Our target is elongation factor Tu, the protein that carries aminoacyl-tRNA to the ribosome; the chain shown may be only one domain of it: MRDPDVEAIFKFIKPEDGGRKLCVSGYRPAHKVCENYLTTGIHHYYDKDIVYPGEFIWGTITFITPEYYPNCLWKGKIITIQEGRKIVGYAEIVKIFNKILRSDNKTEHDNGV

The binder is an 87-residue minibinder, and this is the starting design: MTLEEAKEKAKEIAKNLTIEKAEELYEEGKLDYLQEYDEDDEYENIDGEEIELKAGKYAYAQMEIENIHFAQFLVLSDGSAYVLIVQ

Predicted complex (target, then binder):
């Protein structure tokens, strides 16, 4: 497995609201990284193999095809975590290691718009 | 392979995908991810149609299609499976 593309903070939706009871490192959900673009990313959670909803979990994402959506991410951007069309959580980008993904035209004040 | 061709391939794969088959494929290294669940939930397939979950176990699986496309599946214990997304 290649080096991670980003560091992120994960927050998973509780099962009673449609989320998962737990997630394990190696989880490969879809993420909305750009408008109308869903892509698989592999999660690794720091200090834990199993994580639960309701927590803020730190870790990394390694995307499967980062070269297809360059310049889409910036520090503070929130992307979805999805199983199909079902949103099971969110990830806030806190650091971008893979420069191809970094938006040079975006700043922290552009988050969420 | 185009995205539309990958979607058709994924739907073909889903026709014969059971939890037992998914476990077999995962052990052979032909699935990239497999997680089994036993909780109530709601899903939509790739066409936006609601998937009826019956009481019982189901699984979430992910498979590479032709190196650049990836498919996510929901696999039910009744022997049916559905494509959730293809990228």
């Amino acid at each position: 497995m290649r080096d991670p593309d980003v560091e992120a903070i994960f927050k998973f939706i509780k099962p009673e609201d449609g989320g998962r009871k737990l997630c394990v490192s190696g989880y490969r959900p879809a993420h909305k990284v750009c408008e109308n673009y869903l892509t698989t990313g592999i999660h690794h959670y720091y200090d834990k193999d199993i994580v639960y909803p309701g927590e803020f979990i730190w870790g990394t994402i390694t995307f499967i095809t980062p070269e297809y959506y360059p310049n889409c991410l910036w520090k503070g951007k929130i992307i979805t975590i999805q199983e199909g069309r079902k949103i099971v959580g969110y990830a806030e980008i806190v650091k971008i290691f893979n420069k191809i993904l970094r938006s040079d035209n975006k700043t922290e004040h552009d988050n969420g718009v | 392979m185009t995205l539309e061709e990958a979607k058709e391939k994924a739907k073909e794969i889903a026709k014969n995908l059971t939890i037992e088959k998914a476990e077999e494929l995962y052990e052979e290294g032909k699935l990239d991810y497999l997680q089994e669940y036993d909780e109530d939930d709601e899903y939509e397939n790739i066409d936006g149609e609601e998937i009826e979950l019956k009481a019982g176990k189901y699984a979430y699986a992910q498979m590479e299609i032709e190196n650049i496309h990836f498919a996510q599946f929901l696999v039910l214990s009744d022997g049916s499976a559905y494509v959730l997304i293809v990228q």

Both the structures and the outcomes here are computed: a structure prediction model's view of the interface is what tells us how each change fares, and nothing has been measured.

Now the site. The target offers a strongly basic patch, with Arg20, Lys21, Arg28, Arg85 and Lys86, and Glu83 as an acidic exception. Next to it lie Ile64 and the hydroxyls of Thr39 and Thr40. The starting binder meets the basic patch with acids and tyrosines on strands 1 and 2, while strands 4 to 6 and the C-terminal tail cover the rest. Each variant is built on the current lead, which is replaced only when a variant ranks above it.

## I85Q/Q87R

Relative to the current lead, I85Q/Q87R is predicted to weaken the association with the target, so the starting design stays. Binder Ile85, on strand 6, packs against target Gly84. Gln87, in the C-terminal tail, hydrogen-bonds to Thr39 and Thr40 and packs on Ile64. Neither new side chain is placed reliably, so its contacts are unknown. One plausible reason is that Arg87 brings positive charge to a largely basic site, where the neutral amide was already well matched to the threonines.

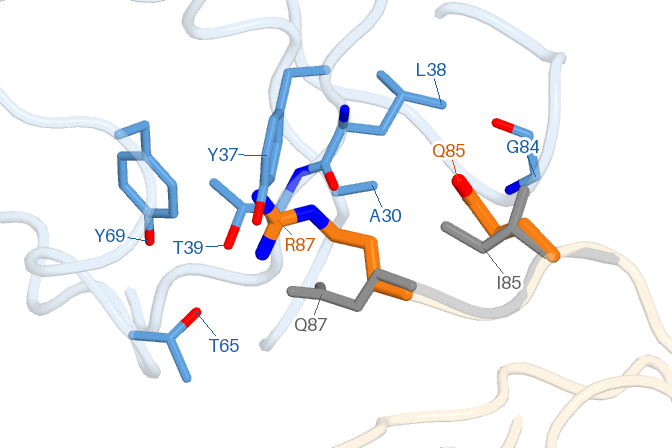
I85Q/Q87R near target Leu38, Thr39 and Gly84, laid onto the earlier design's pose, with the old side chains gray, the new ones orange and the target's residues blue. Only one of the repeated predictions is pictured each time, with dashes for its possible hydrogen bonds; the text follows the consensus of the predictions, so the two can differ.

## E39Q/D47P/Q87H

For E39Q/D47P/Q87H, the predicted affinity flag reads down, and the lead is unchanged. In the lead, loop residue Glu39 forms a salt bridge with target Arg20 and packs on Lys21. Asp47, in another loop, only grazes Arg85, and Gln87 holds the two threonines. The model can't settle where the replacements go. E39Q removes a negative charge beside two basic residues, which may contribute, though the three mutations can't be separated.

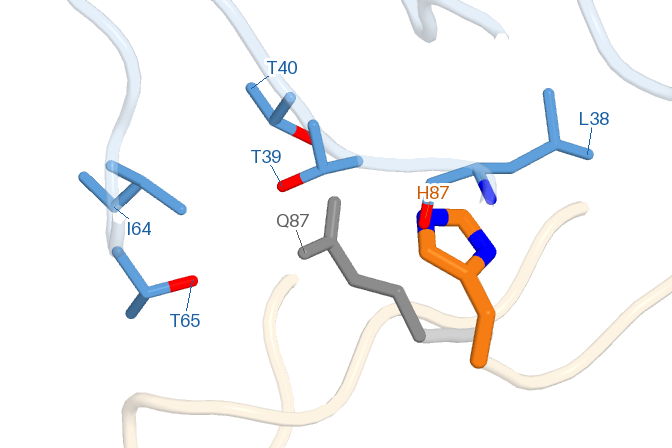
Q87H in the binder's tail, beside target Thr39, Thr40 and Ile64.

## Q35R/E39S/E44K

The flag on Q35R/E39S/E44K is a possible affinity loss, again only a prediction, and the lead stands. Gln35 on strand 1 has a marginal contact with target Val24, and Glu44 on strand 2 has one with Arg85. Glu39 is the stronger contact, through Arg20 and Lys21. The new side chains have no dependable positions. Still, all three mutations push the binder's charge in the positive direction, and a likely problem is repulsion from a target surface that is already basic.

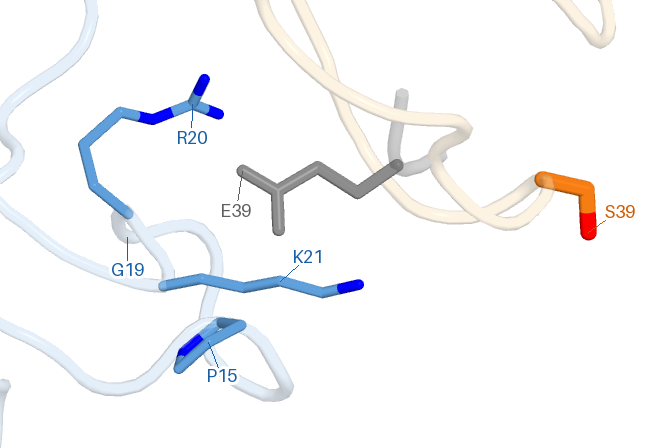
E39S near target Pro15, Arg20 and Lys21, laid onto the earlier design's pose.

## E44W/Y60W

When E44W/Y60W is introduced, the complex with the target is predicted to be weaker, and the lead is kept. Tyr60, on strand 4, packs on target Tyr27 and Glu83, and its side chain hydrogen-bonds to the backbone of Arg28. Glu44 lies near Arg85. The model doesn't commit to a position for either tryptophan. Perhaps the larger ring is hard to fit where Tyr60 sits, but nothing here tells us which mutation matters more.

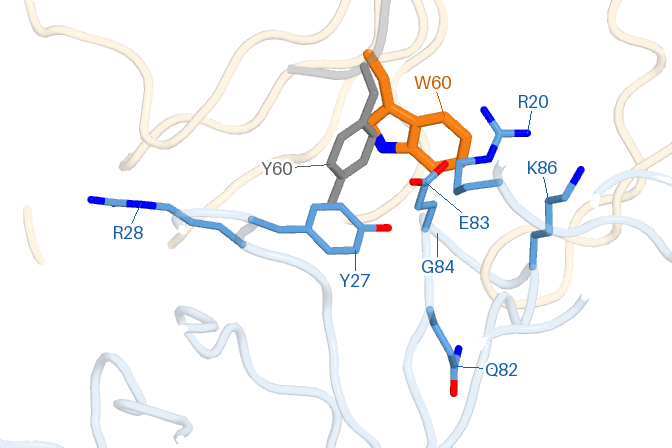
Y60W near target Tyr27, Arg28 and Glu83, laid onto the earlier design's pose.

## E36Y/I85F/Q87N

It is E36Y/I85F/Q87N that is being evaluated, and the resulting binder is predicted to be a far tighter binder of the target than the current lead. It becomes the new lead. Phe85 leaves Gly84 and packs on target Ala30 and Leu38. Asn87 is shorter than glutamine but still hydrogen-bonds to Thr39 and Thr40. Position 36, on strand 1, has no steady target contact before or after. Elsewhere, Gln62 gains a hydrogen bond to the backbone of Arg28, while Tyr60 loses its own. The likeliest contribution is Phe85, a nonpolar ring meeting nonpolar side chains, but the three mutations came together.

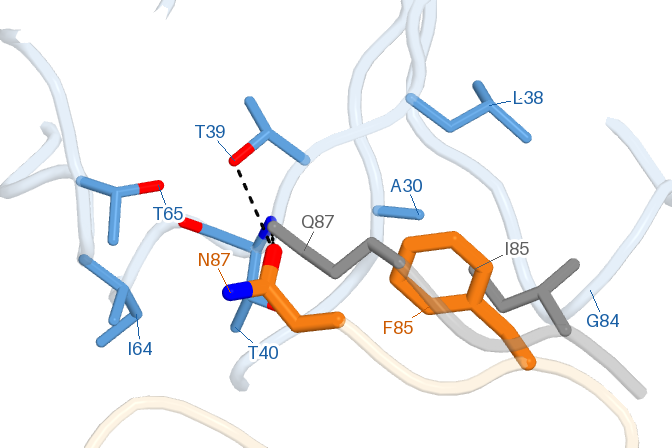
I85F/Q87N near target Ala30, Leu38, Thr39 and Thr40.

## Y33F/D47K/Y58L

Relative to the current lead, Y33F/D47K/Y58L is predicted to weaken the association with the target, so the lead stays. On strand 1, Phe33 still packs on target Gly26 and Tyr27 and adds Val24. Lys47 stays at the edge of Arg85, as Asp47 did. The clear loss is on strand 4, where Tyr58 hydrogen-bonds to Arg20 and Leu58 has no steady contact at all. A nonpolar leucine can't replace that polar interaction, which may explain part of the result.

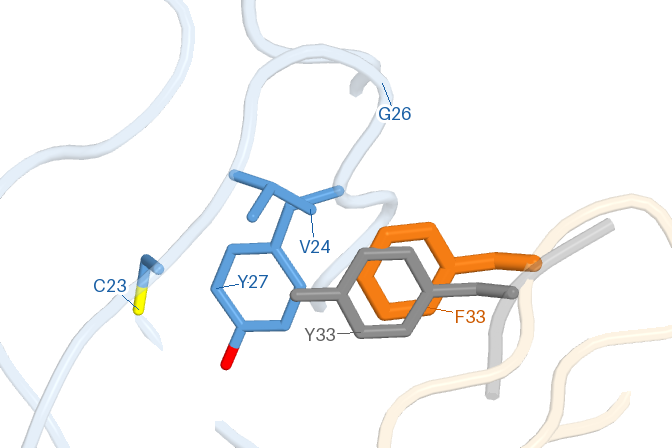
Y33F near target Val24, Gly26 and Tyr27.

## D47E/Q62R/F70H

For D47E/Q62R/F70H, the predicted affinity flag reads down, and by a large margin; the lead is unchanged. Gln62, on strand 4, packs on target Arg28 and hydrogen-bonds to its backbone. Phe70, on strand 5, packs on Ile64. None of the three new side chains is confidently positioned. An arginine at 62 would put positive charge next to positive charge, a reasonable suspect, with F70H also giving up a nonpolar ring beside Ile64.

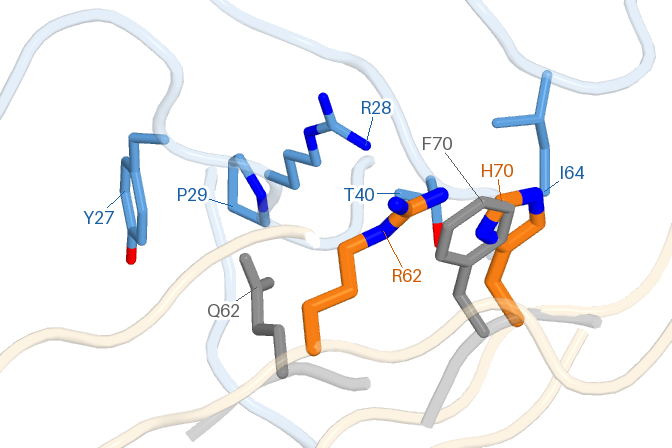
Q62R/F70H near target Arg28 and Ile64.

## Q62N/F70Y

The flag on Q62N/F70Y is a possible affinity gain, and this predicted improvement makes it the new lead. Asn62 keeps both of glutamine's interactions with target Arg28: the packing and the hydrogen bond to its backbone. Tyr70 still packs on Ile64 and now reaches Arg28 too. Tyr33 picks up packing on Val24 and a hydrogen bond to its backbone. There are costs, including one of Asn87's hydrogen bonds to Thr40. The extra aromatic contact with Arg28 probably helps, though the pair was tested together.

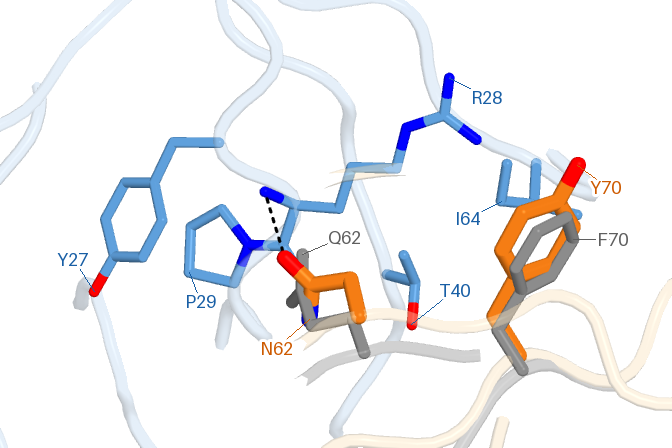
Q62N/F70Y near target Arg28 and Ile64.

## Y43S/N62D/Y70H

When Y43S/N62D/Y70H is introduced, the complex with the target is predicted to be much weaker, and the lead is kept. Tyr43, on strand 2, hydrogen-bonds to target Glu83 and packs on Lys86; Asn62 and Tyr70 both engage Arg28. The replacements have no reliable pose. Serine is too small to cover what Tyr43 covers, which may be part of the loss. Asp62 might look attractive beside Arg28, so opposite charge alone evidently doesn't predict the result.

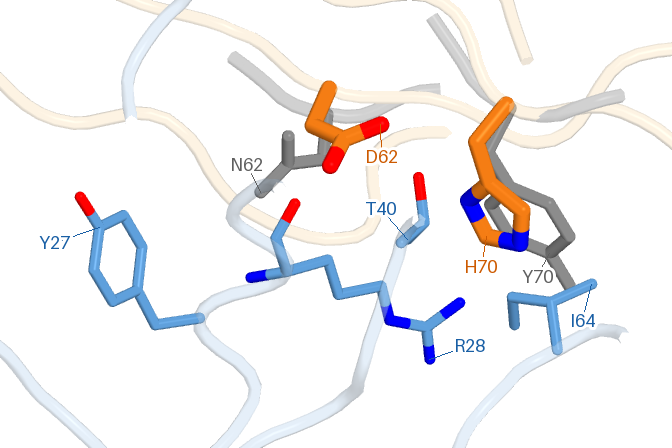
N62D/Y70H near target Arg28 and Ile64, laid onto the earlier design's pose.

## Y37D/D41S/A59I

It is Y37D/D41S/A59I that is being evaluated, and the resulting binder is predicted to be a tighter binder of the target than the current lead. It takes over as lead. On strand 1, Tyr37 packs on target Arg20 and hydrogen-bonds to Glu83; Asp37 gives that up for a salt bridge with Arg20. On strand 2, Ser41 exchanges a salt bridge with Lys86 for a hydrogen bond. Position 59 has no steady target contact either way. Tyr43 now packs on Glu83 as well as Lys86. Placing an acid against Arg20 is a sensible explanation, but an unisolated one.

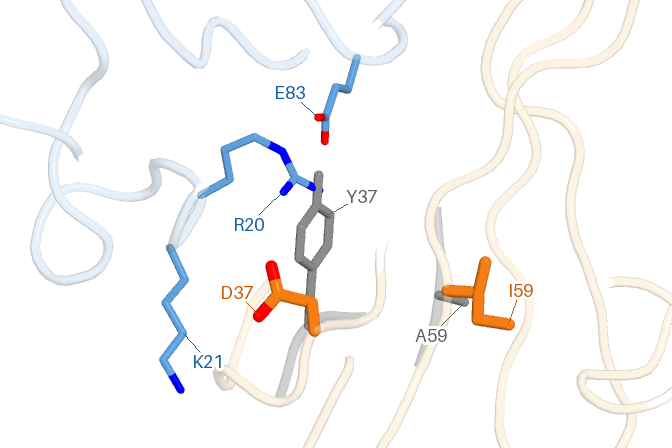
Y37D/A59I near target Arg20, Lys21 and Glu83.

## L34N/E42V/Y43W

Relative to the current lead, L34N/E42V/Y43W is predicted to weaken the association with the target greatly, so the lead stays. Leu34, on strand 1, has no steady target contact. On strand 2, Glu42 hydrogen-bonds through its backbone to Lys86, and Tyr43 hydrogen-bonds to Glu83. The new side chains can't be placed with confidence. Tryptophan lacks tyrosine's hydroxyl, so the bond to Glu83 may be lost, but the contacts don't account for the size of the drop.

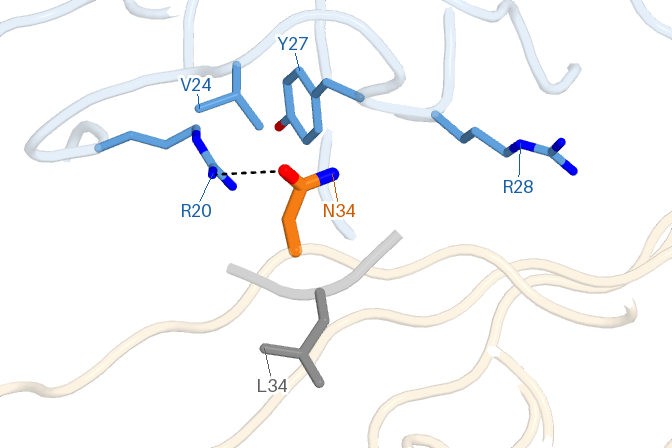
L34N near target Arg20, Val24 and Tyr27.

## L34N/D38N

For L34N/D38N, the predicted affinity flag reads down, again by a large margin, and the lead is unchanged. Asp38 sits in the loop after strand 1 and forms a salt bridge with target Lys21. Asparagine is similar in size but has no charge, so that attraction is probably reduced. Neither new residue has a settled pose, and L34N is changed at the same time.

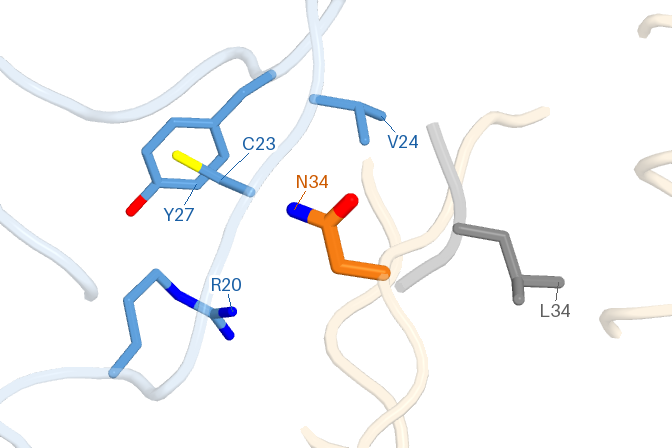
L34N near target Arg20, Val24 and Tyr27, laid onto the earlier design's pose.

## D38N/S41E

The flag on D38N/S41E is a possible affinity loss, and the predicted loss is large; the lead stands. This time the contacts are readable. Asn38 keeps a hydrogen bond to target Lys21 in place of the salt bridge. Glu41 gains a salt bridge with Lys86, and Glu39 loses its packing on Pro15. The missing charge at 38 may matter, but one salt bridge lost and another gained doesn't explain so steep a fall.

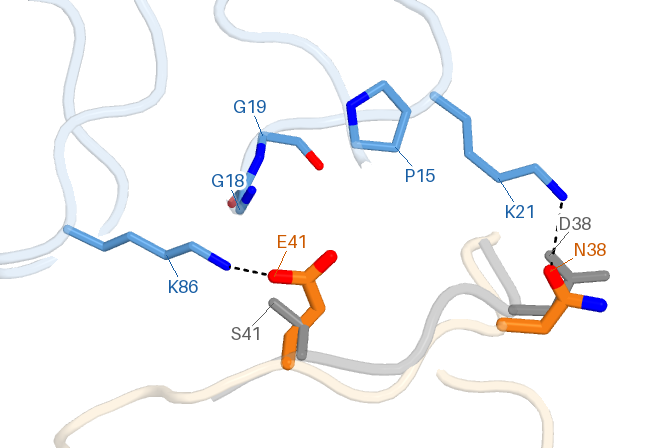
D38N/S41E near target Pro15, Lys21 and Lys86.

## L34N/E39F/Y43W

When L34N/E39F/Y43W is introduced, the complex with the target is predicted to be much weaker, and the lead is kept. In this lead Glu39 packs on target Pro15, and Tyr43 bridges Glu83 and Lys86. None of the replacements is confidently placed. E39F does remove an acid from a basic neighborhood, a possible factor that can't be separated from the other two mutations.

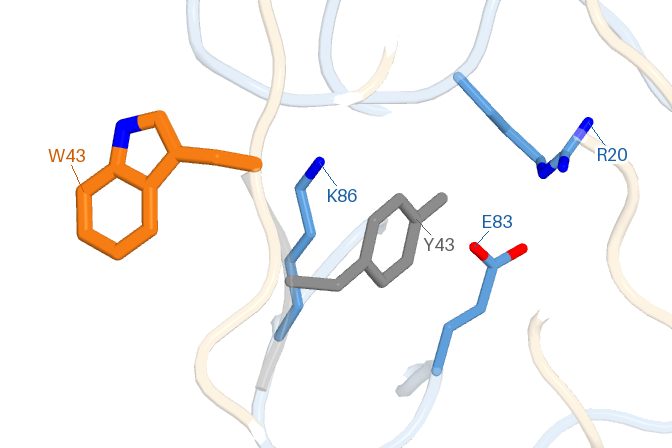
Y43W near target Arg20, Glu83 and Lys86, laid onto the earlier design's pose.

## Y33F/E39A

It is Y33F/E39A that is being evaluated, and the resulting binder is predicted to be a looser binder of the target than the current lead, which remains in place. Phe33 keeps the packing on target Val24, Gly26 and Tyr27 but loses the hydrogen bond to Val24's backbone, as expected without the hydroxyl. Ala39 no longer reaches Pro15. Tyr70 also loses Arg28. The missing hydroxyl at 33 is a likely contributor, alongside the shortened side chain at 39.

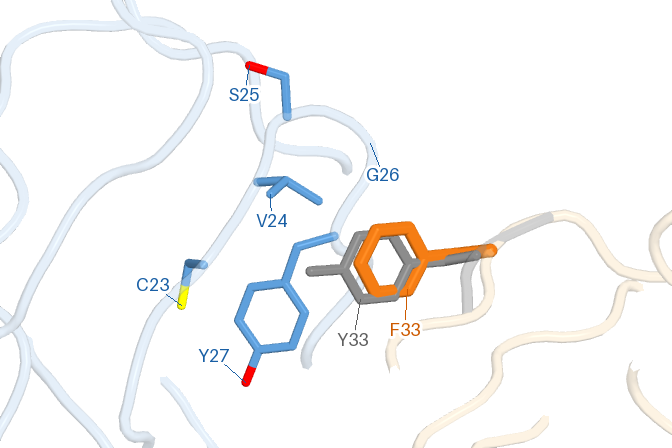
Y33F near target Val24, Gly26 and Tyr27.

## L34N/Q35L/Y43W

Relative to the current lead, L34N/Q35L/Y43W is predicted to weaken the association with the target greatly, so the lead stays. Asn34 now packs on target Arg20, while Leu35 loses Leu22. Trp43 keeps its packing on Glu83 and Lys86 but not the hydrogen bond to Glu83. Next door, Tyr33 loses Val24 and Gly26. The new contact at 34 probably doesn't repay what Tyr33 gives up.

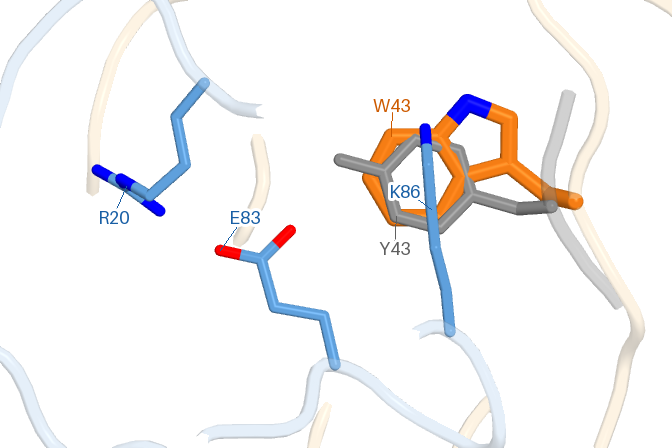
Y43W near target Arg20, Glu83 and Lys86.

## L34N/E39F/Y60V

For L34N/E39F/Y60V, the predicted affinity flag reads far down, and the lead is unchanged. Asn34 packs on target Val24 and Tyr27 and hydrogen-bonds to Val24's backbone, an interaction Tyr33 loses. Phe39 still packs on Pro15, so keeping that contact isn't enough. Val60 holds Glu83 but drops Tyr27, plausibly because it has no aromatic ring and less reach.

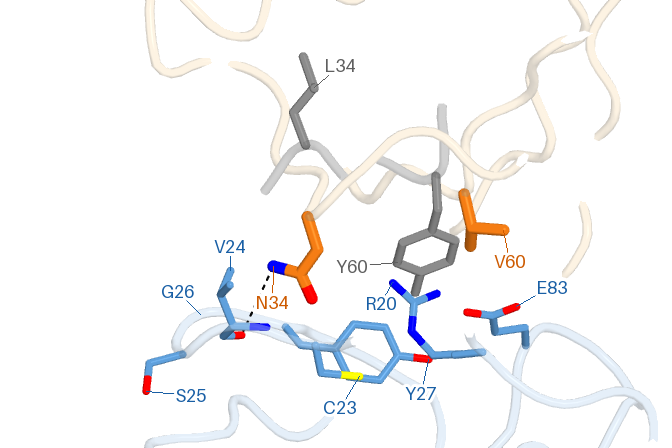
L34N/Y60V near target Val24, Tyr27 and Glu83.

## L34N/D38N/E39F

The flag on L34N/D38N/E39F is a possible affinity loss, predicted to be large, and the lead stands. The model offers no firm position for any of the three. D38N and E39F together remove two negative charges from the loop facing target Lys21 and Pro15, which may weaken its attraction to the basic patch. L34N's share remains unknown.

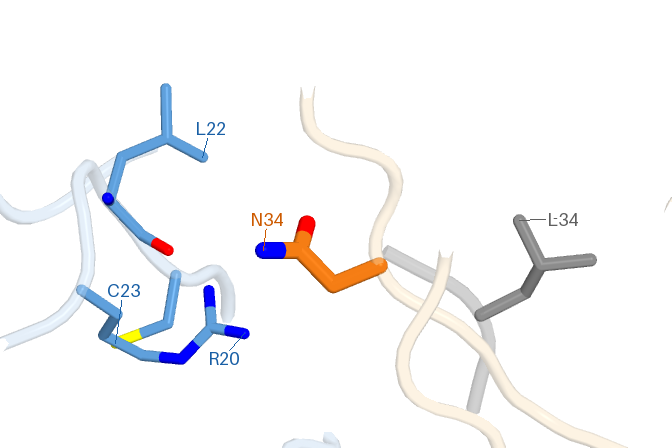
L34N near target Arg20, Leu22 and Cys23, laid onto the earlier design's pose.

## Where the design ends up

The overall best is the Y37D/D41S/A59I variant, which also carries E36Y, I85F, Q87N, Q62N and F70Y. It is predicted to bind far better than the starting design, with a confidently modelled interface: MTLEEAKEKAKEIAKNLTIEKAEELYEEGKLDYLQYDDEDSEYENIDGEEIELKAGKYIYANMEIENIHYAQFLVLSDGSAYVLFVN

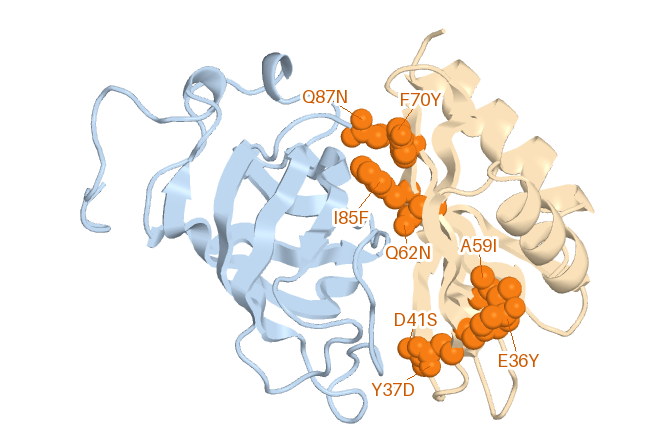
The whole final complex, with the target pale blue, the binder pale orange and the side chains that differ from the start shown as orange spheres.

## What this target wants from a binder

The predictions favor acids facing the basic patch: Asp32 to target Arg28, Asp37 to Arg20, Asp38 to Lys21 and Glu44 to Arg85. Every variant with D38N falls far behind, though always with another mutation. More acid isn't automatically better: Ser41 belongs to the best design, and S41E appears in a much weaker one.

They also favor tyrosines at 33, 43, 60 and 70, where a ring can pack and a hydroxyl can sometimes hydrogen-bond. Phenylalanine at 33, tryptophan or serine at 43, tryptophan or valine at 60 and histidine at 70 appear only in weaker variants. At 62, a short neutral amide suits Arg28, while arginine and aspartate both sit in losing sets. Phe85 suits the nonpolar pair Ala30 and Leu38, and Asn87 suits Thr39 and Thr40.

The things to avoid are added positive charge near the patch, and casual changes to Glu39 or Leu34. All four replacements tried at 39 come in weaker variants. L34N does too, every time, even though Leu34 makes no steady target contact; it may support the binder's own strand. No mutation was tested alone, so these are patterns to check, not proven rules.